The surface that this antibody Fv covered on its target, a DUF4325 domain-containing protein from Bacillaceae, was built from loops and the helical stretches adjoining them, and it mixed acidic, polar and hydrophobic side chains. All structures described here were computed, and every shift in binding was a prediction drawn from the modelled interface rather than a measurement.

Target sequence: MERVFVKDIINSKIAVSPEKGELLYRYLENAIHKRKKTTLSFLDVNDTTTAFLNKAIGNLYNHFSSDVLNQTLTIADMDNLDKYLLSKVITRAKLDIKTNENLTKNIDEVFENE

Starting Fv: VH: QVQLQESGPGLVKPSETLSLTCTVSGFSPSDYGIHWVRQAPGKGLEWLGVIRADGETVYNTPFTSRLTISVDTSKNQFSLKLSSVTAADTAVYYCARREGHPFAHWGQGTLVTVSS VL: EIVLTQSPDFQSVTPKEKVTITCRASQSVFNNLHWYQQKPDQSPKLLIKHASTLISGIPSRFSGSGSGTDFTLTINSLEAEDAATYYCQQTNPTTRTFGQGTKLEIK

Modelled complex:
Amino acid sequence: MERVFVKDIINSKIAVSPEKGELLYRYLENAIHKRKKTTLSFLDVNDTTTAFLNKAIGNLYNHFSSDVLNQTLTIADMDNLDKYLLSKVITRAKLDIKTNENLTKNIDEVFENE
Amino acid sequence: QVQLQESGPGLVKPSETLSLTCTVSGFSPSDYGIHWVRQAPGKGLEWLGVIRADGETVYNTPFTSRLTISVDTSKNQFSLKLSSVTAADTAVYYCARREGHPFAHWGQGTLVTVSS
Amino acid sequence: EIVLTQSPDFQSVTPKEKVTITCRASQSVFNNLHWYQQKPDQSPKLLIKHASTLISGIPSRFSGSGSGTDFTLTINSLEAEDAATYYCQQTNPTTRTFGQGTKLEIK
């Protein structure tokens, strides 16, 4: 298991912008594709935002299953206020995917009868 | 260089509102939130609350009904208002910025005395 | 709410001696316990983060240890400039709390 640091990946302690979130997302996407078990550390990172966390972490749920993510990615060293934000981001990402799958299925059923 | 400086009136009458400003430099309020901490004379440190980089506030439980923390990003200024003050609110008030978890940067503090 | 209790409240100490200050948390804070020094008429100064990580620029005579509920700040060879009040702080829940402080004076 490899330990990597958000501050090193985005070259900043400021984890606020979606642009910095995209940098982290690209790193994590590559590591998860390779099935590299990764501990992502938020050491020395200050306040983060839902804008950053959605791009960096929430977006992973659009491309990988929860099982793959749970097996390959561990989050460490987050302040508890930031952990609260991340938990909301992840929960929402999982619900949005489930809702979108159900909505798409329901639309197809309606049009098949027309 | 990161700097924080508190300013305010020094003396406030009981039942009135205490208003303080924290002026910052060396960083943007859009990138970092600010915490407020106070210290009654001869006593320990008490965390009051935070306004985060995204503008969300969290207040320590005893203060939820009296405390307002705000920011004006164009002026690099954070503000604290504490309503209905009593002598128990006499303290040195600090603004602080965290690095990771702990407060690595503190202002000099400003004494506010609540007295008739 | 997590309560931090420091011991002792006050200690008169001799230069070059080893000084130990303790901080006990009412429930586990894991390693989210930090130490500050405050000299008279000054703001607090961060010494140690996450129980044992020394802050850059702080003399190596300062060290921290512990996890969970019991934490220790050690000054291995006290110097006169170390006369100050020391506070522990926890950051485990969404709120922050501080210990009541330990005042060190030079004999």

Numbering runs sequentially along each chain, not by an antibody scheme. Binder residues carry the prefix VH or VL, and residues without a prefix belong to the target. Each mutant was made from, and compared with, the best design up to that point, here called the working design.

The first mutant combined VH V58M in CDR-H2 with VH H101F in CDR-H3. The valine had only grazed L81, while the histidine lay against M78 and D79 and hydrogen-bonded to their backbone. Applied to the starting Fv, the pair yielded a tighter predicted binder and was kept. The methionine reached both L81 and Y84, and the phenylalanine rested on D77, M78 and D79. Broader nonpolar packing probably outweighed the lost hydrogen bonds, although this mutant could not apportion the credit.

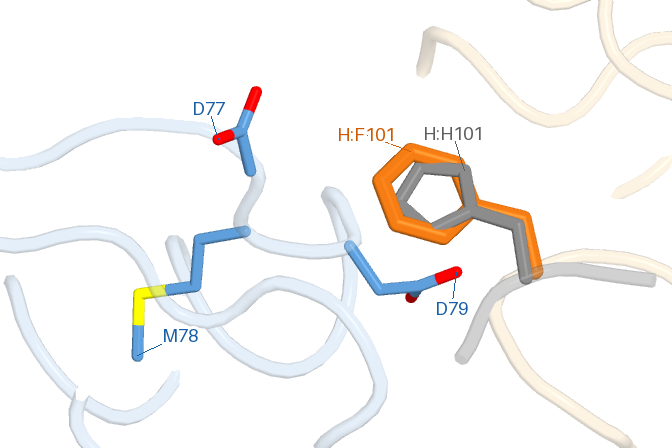
VH H101F beside D77, M78 and D79, with the old side chain in gray, the new one in orange and target residues in blue. Throughout, dashed lines are the polar contacts of just the one model drawn; the text counts only contacts that most of the models share.

VH F101R replaced that ring over D77, M78 and D79, and came with VL I55V at a CDR-L2 position lacking any steady target contact. With these changes, the Fv was expected to bind far less avidly, and they were dropped. No reliable pose emerged. Arginine might seem suited to the neighboring aspartates, but it was perhaps a poor substitute for a flat, neutral ring.

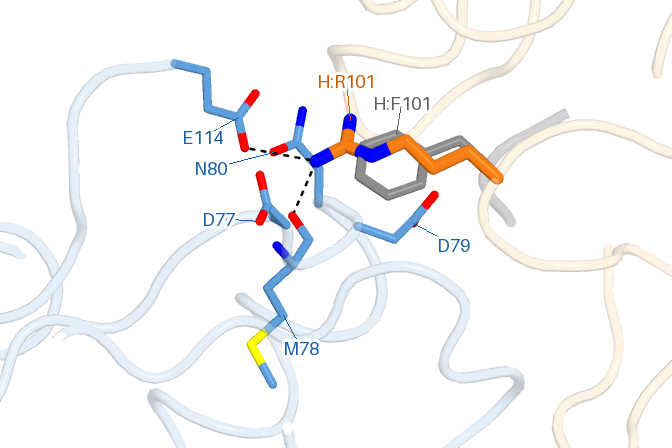
VH F101R with D77, M78, D79, N80 and E114.

In CDR-L3, VL P93A and VL T94V altered a proline that brushed N80 and a threonine that leaned on Y84. Following these changes, the Fv was predicted to bind more tightly, and both entered the working design. The valine touched L81 as well as Y84, VH V50 also settled against L81, and the alanine made no lasting contact. Exchanging a hydroxyl for a methyl group plausibly suited this hydrophobic patch, though removing the proline may have contributed.

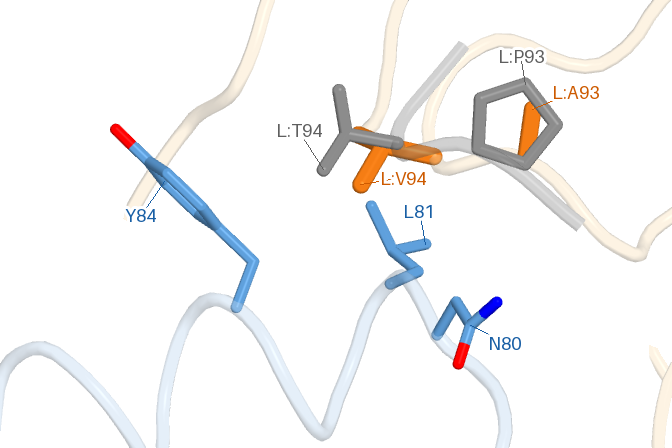
VL T94V and VL P93A near N80, L81 and Y84.

VH V50R and VH E56N, both in CDR-H2, replaced the valine against L81 and a glutamate hydrogen-bonded to T50. Upon these changes, the modelled complex formed far less readily, and the working design stood. The mutant could not be placed with confidence. A long, charged side chain crowding L81 was a likely cause, but its effect was not separated from that of the asparagine.

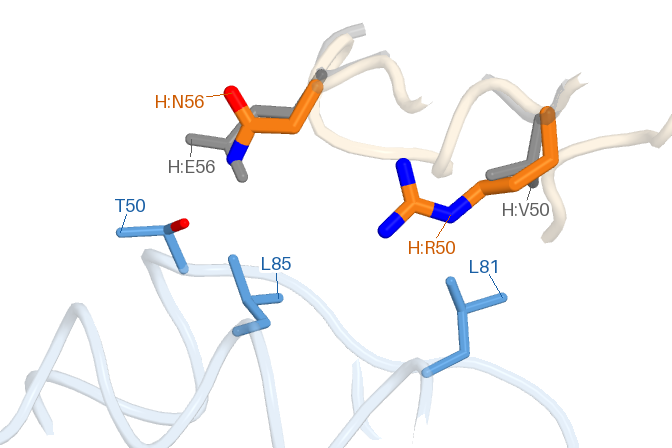
VH V50R and VH E56N, laid onto the earlier design's pose, with T50, L81 and L85.

VH R98K was paired with VL V94T. The CDR-H3 arginine had formed salt bridges with D79 and D82 and a hydrogen bond to the N46 backbone, and the valine had covered L81 and Y84. Carrying both changes, the Fv formed a much weaker predicted interaction and was set aside. The lysine paired with D47 and D79 but missed D82 and N46, while the threonine touched only L81. Either loss could have mattered, since lysine lacks arginine's broad hydrogen-bonding group and threonine is more polar than valine.

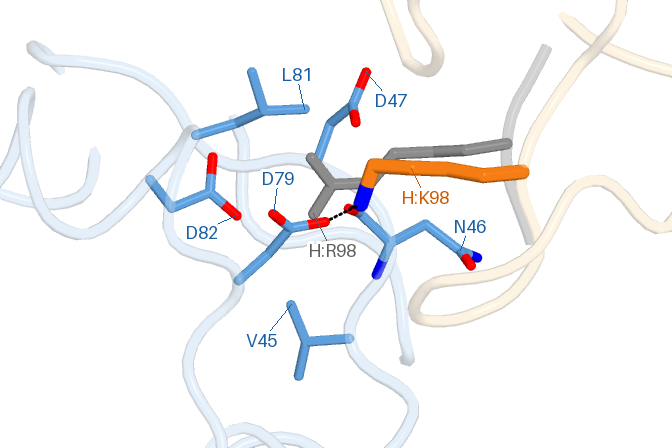
VH R98K among N46, D47, D79 and D82.

VH M58V shortened the side chain that spanned L81 and Y84. Applied alone, it yielded a far looser binder in the prediction, so the methionine stayed. The valine retained L81 but fell short of Y84. This reversal isolated one half of the first mutant and suggested that methionine's reach across the helix was valuable in its own right.

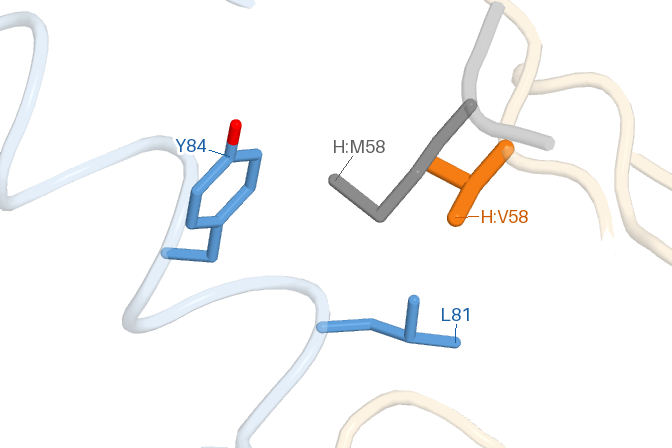
VH M58V beside L81 and Y84.

VL N92S changed a CDR-L3 residue that hydrogen-bonded to N80 through its own backbone. With serine there, the Fv was expected to bind less avidly, and the asparagine was retained. The backbone bond survived, and new contacts appeared elsewhere, including VL F30 against E114. The contacts did not explain the decline.

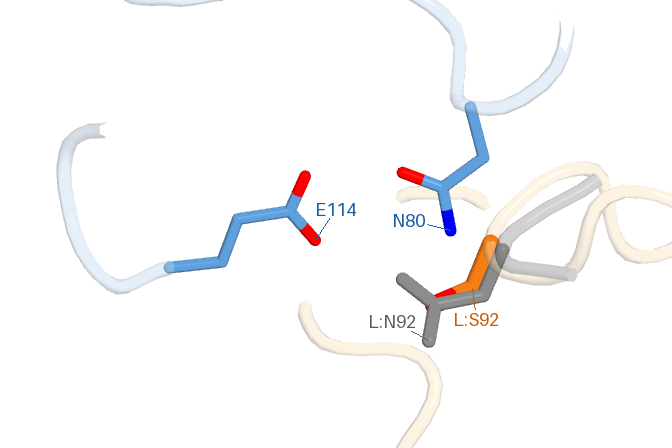
VL N92S with N80 and E114.

VH F101Y added a hydroxyl to the ring lying on M78 and D79. Following this change, the Fv was predicted to bind less tightly, and it was not adopted. The tyrosine preserved the packing and hydrogen-bonded to the backbone of D77, M78 and D79. Those bonds may not have repaid the cost of stripping water from the polar groups, a reading consistent with the poorer showing of designs bearing histidine or arginine here.

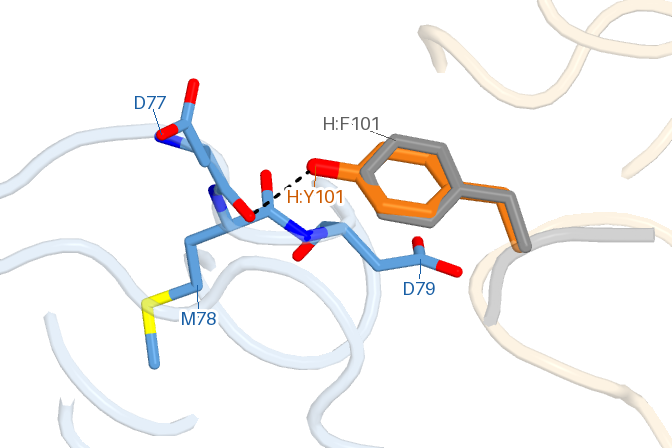
VH F101Y against D77, M78 and D79.

VL V94S put a small polar residue in place of the valine on L81 and Y84. Upon this change, the computed complex formed much less readily, and the valine remained. The serine touched only L81, and VH V50 lost its own contact with that leucine. The position appeared to need nonpolar bulk, in agreement with both earlier exchanges between threonine and valine.

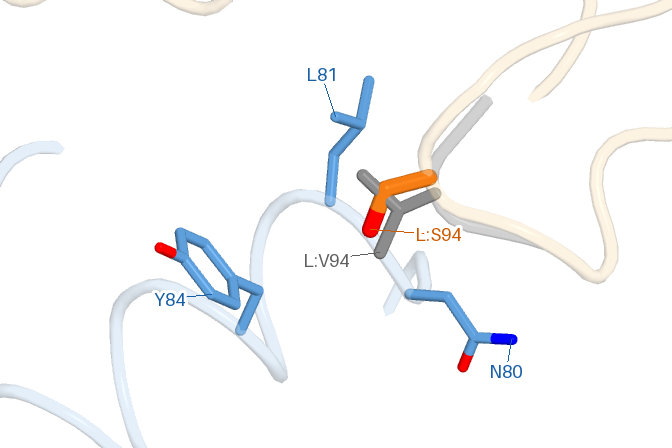
VL V94S near N80, L81 and Y84.

VL T91S and VL A93V affected CDR-L3 residues at the margin of the interface, where the threonine skimmed D79 and the alanine had no consistent partner. Carrying them, the Fv formed an interaction predicted to be far weaker, and neither was kept. Both new residues merely brushed N80, while VH R52 lost a salt bridge to D47 and VH D54 a hydrogen bond to the T50 backbone. The local contacts offered little explanation, though the distant losses hinted at a shift in how the Fv sat.

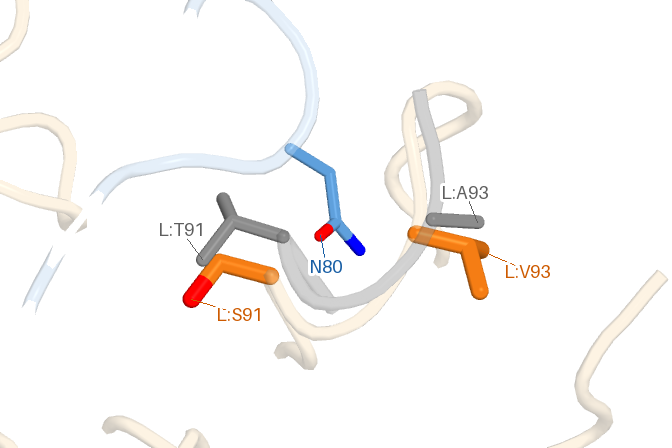
VL T91S and VL A93V beside N80.

VH R98Q removed the charge from the residue that engaged D79, D82 and the N46 backbone. Applied to the working design, it yielded a much looser predicted binder and was rejected. The glutamine offered only a hydrogen bond to D79. Because the change came alone, it pointed directly to the arginine's importance, most likely as a counter-charge to the clustered aspartates.

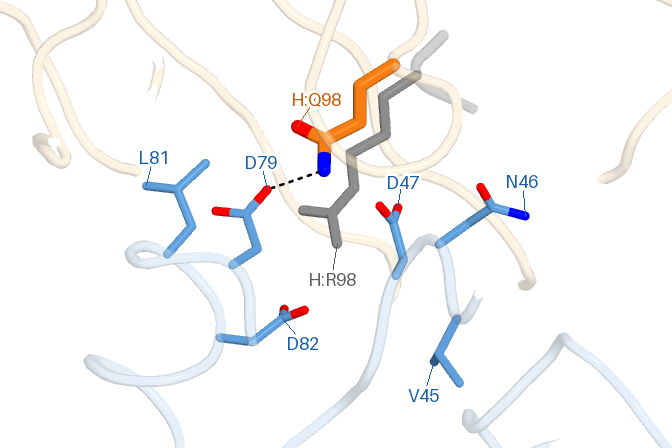
VH R98Q among N46, D47, D79 and D82.

VH G100A in CDR-H3 accompanied VL R96L in CDR-L3. The glycine's backbone had hydrogen-bonded to N46, and the arginine had paired with D79 while resting on L81. With these changes, the Fv was expected to bind far less avidly, and both were discarded. There was no dependable pose to inspect. Loss of a positive charge beside D79 was a reasonable suspect, although neither change was tested alone.

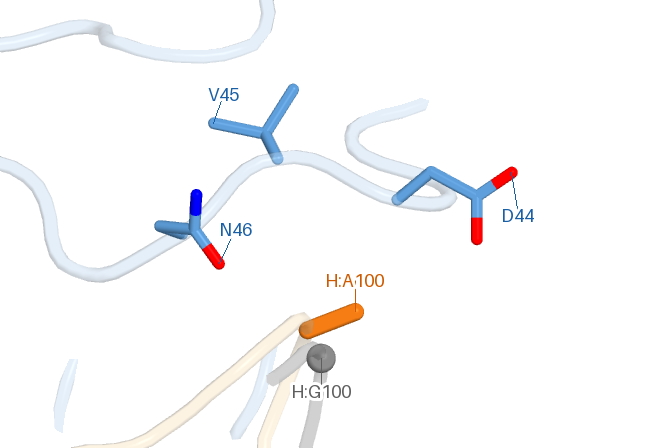
VH G100A beside D44, V45 and N46.

VH R52F replaced a well-connected CDR-H2 arginine, which formed salt bridges with D47 and D82, hydrogen-bonded to the backbone of T48 and L81, and touched L85. Following this change, the Fv was predicted to bind more tightly, and it became the working design. The phenylalanine lay against L81 and L85, while VH Y32 gained a hydrogen bond to N46 and VH D54 one to the A51 backbone. VH R98 now paired with D47, D79 and D82. With those charges still answered, a ring on the leucines was probably worth more than another arginine that was costly to bury.

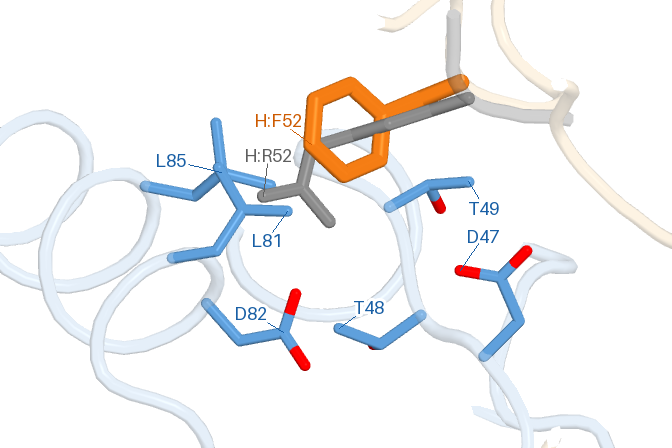
VH R52F with D47, T48, L81, D82 and L85.

VH E56D and VH G100R changed the glutamate bonded to T50 and the glycine whose backbone bonded to that of N46. Upon these changes, the modelled complex formed about as readily as before, so the working design was left as it was. The aspartate held on to T50. The arginine lay along L43, D44 and N46 and hydrogen-bonded to the backbone of F42, V45 and D77, but VH Y32 lost its bond to N46 and its contact with D47. There was apparently room for a large side chain, with gains and costs roughly cancelling.

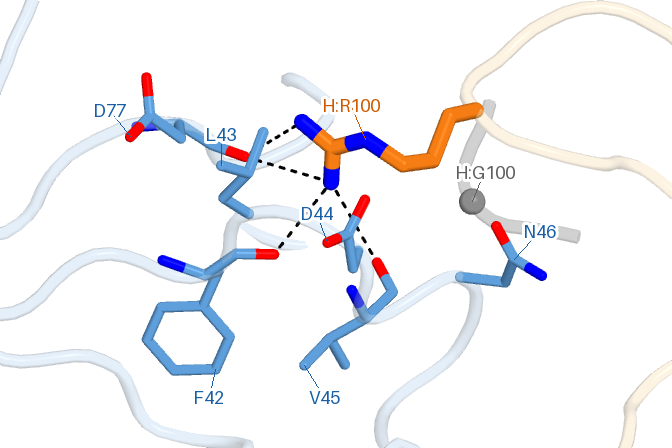
VH G100R with F42, L43, D44, V45, N46 and D77.

VH A53Y enlarged a CDR-H2 alanine that sat against V16. Carrying the tyrosine, the Fv formed a far weaker computed interaction, and the alanine was retained. The ring met T49 instead of V16, VH D54 lost its contact with T49, and VH Y32 lost its bond to N46. The tyrosine seemed too bulky to fit without unsettling its neighbors.

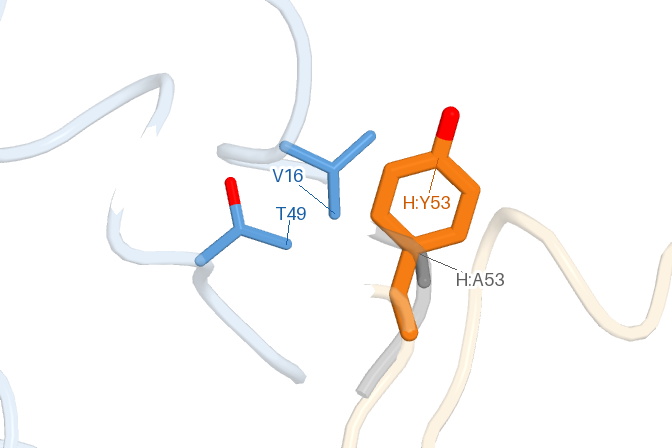
VH A53Y near V16 and T49.

VH R98D reversed the charge facing D47, D79 and D82, and VL A93L enlarged an alanine that by then lightly touched N80. Applied together, they yielded a far looser predicted binder and were not carried forward. No trustworthy pose was obtained. Repulsion within the acidic cluster was the likeliest reason, in keeping with the other replacements of this arginine, though the leucine may have added to the loss.

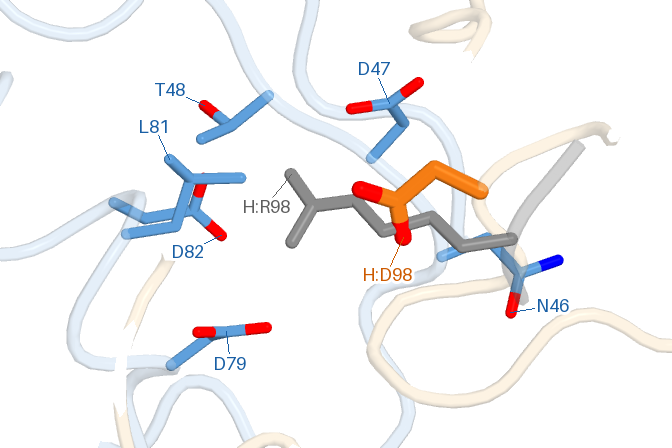
VH R98D, laid onto the earlier design's pose, with N46, D47, D79 and D82.

VH D54L was combined with VH F101K. The CDR-H2 aspartate had nestled against T49 and A51 and hydrogen-bonded to the backbone of T50 and A51, while the phenylalanine covered M78 and D79. With this pair, the Fv was expected to bind much less avidly, and neither change was kept. The leucine touched V16 and T49 without those hydrogen bonds, and the lysine touched only D79. A carboxylate suits the exposed backbone amides at the start of a helix, so its removal may have mattered alongside the loss of the ring.

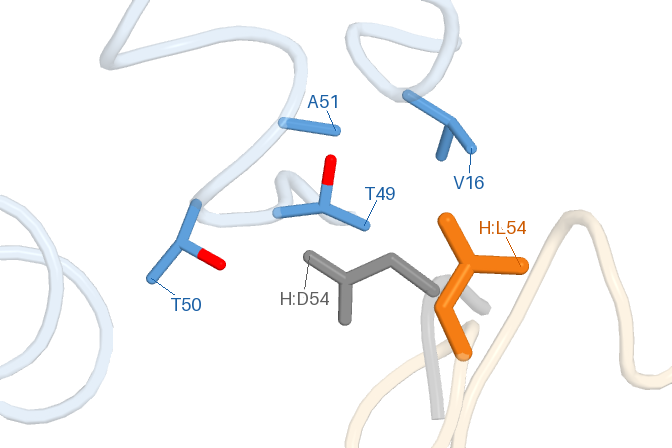
VH D54L with V16, T49, T50 and A51.

The best design overall carried VH R52F, VH V58M, VH H101F, VL P93A and VL T94V. Its interface was modelled with confidence, and its predicted binding was far better than that of the starting Fv.

Final Fv: VH: QVQLQESGPGLVKPSETLSLTCTVSGFSPSDYGIHWVRQAPGKGLEWLGVIFADGETMYNTPFTSRLTISVDTSKNQFSLKLSSVTAADTAVYYCARREGFPFAHWGQGTLVTVSS VL: EIVLTQSPDFQSVTPKEKVTITCRASQSVFNNLHWYQQKPDQSPKLLIKHASTLISGIPSRFSGSGSGTDFTLTINSLEAEDAATYYCQQTNAVTRTFGQGTKLEIK

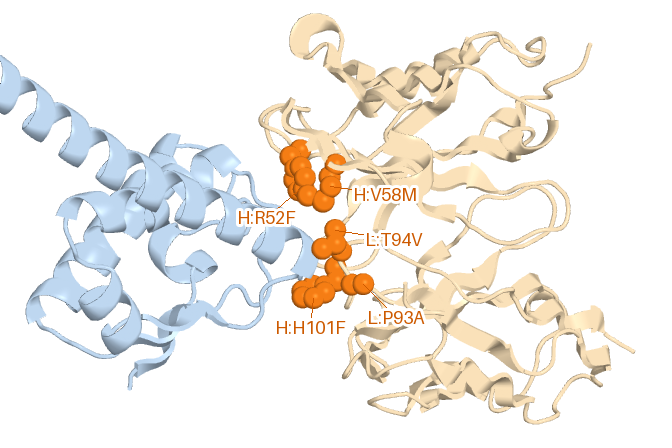
The whole final complex, with the target in pale blue, the binder in pale orange and the side chains that differ from the start as orange spheres.

Taken together, the predictions favored a binder that met the helical patch of L81, Y84 and L85 with nonpolar side chains of sufficient reach: phenylalanine at VH 52, methionine at VH 58 and valine at VL 94, each supported by a single-change comparison. The acidic cluster of D47, D79 and D82 was best served by arginine at VH 98, probably assisted by VL R96. Over M78 and D79, phenylalanine at VH 101 fared better than tyrosine, despite the latter's hydrogen bonds. A small residue was preferred at VH 53 beside V16, as was asparagine at VL 92 and, less certainly, aspartate at VH 54 against the backbone of T50 and A51.

The predictions argued against neutralizing or reversing the charge at VH 98, shortening VH 58, making VL 94 polar or placing a bulky ring at VH 53. On the weaker evidence of paired changes, they also disfavored positive charge at VH 50 or VH 101 and larger side chains at VL 93. Additional polar contacts were by themselves a poor guide to predicted affinity, which was highest when the aspartates had a counter-charge and the hydrophobic surface beside them was well covered.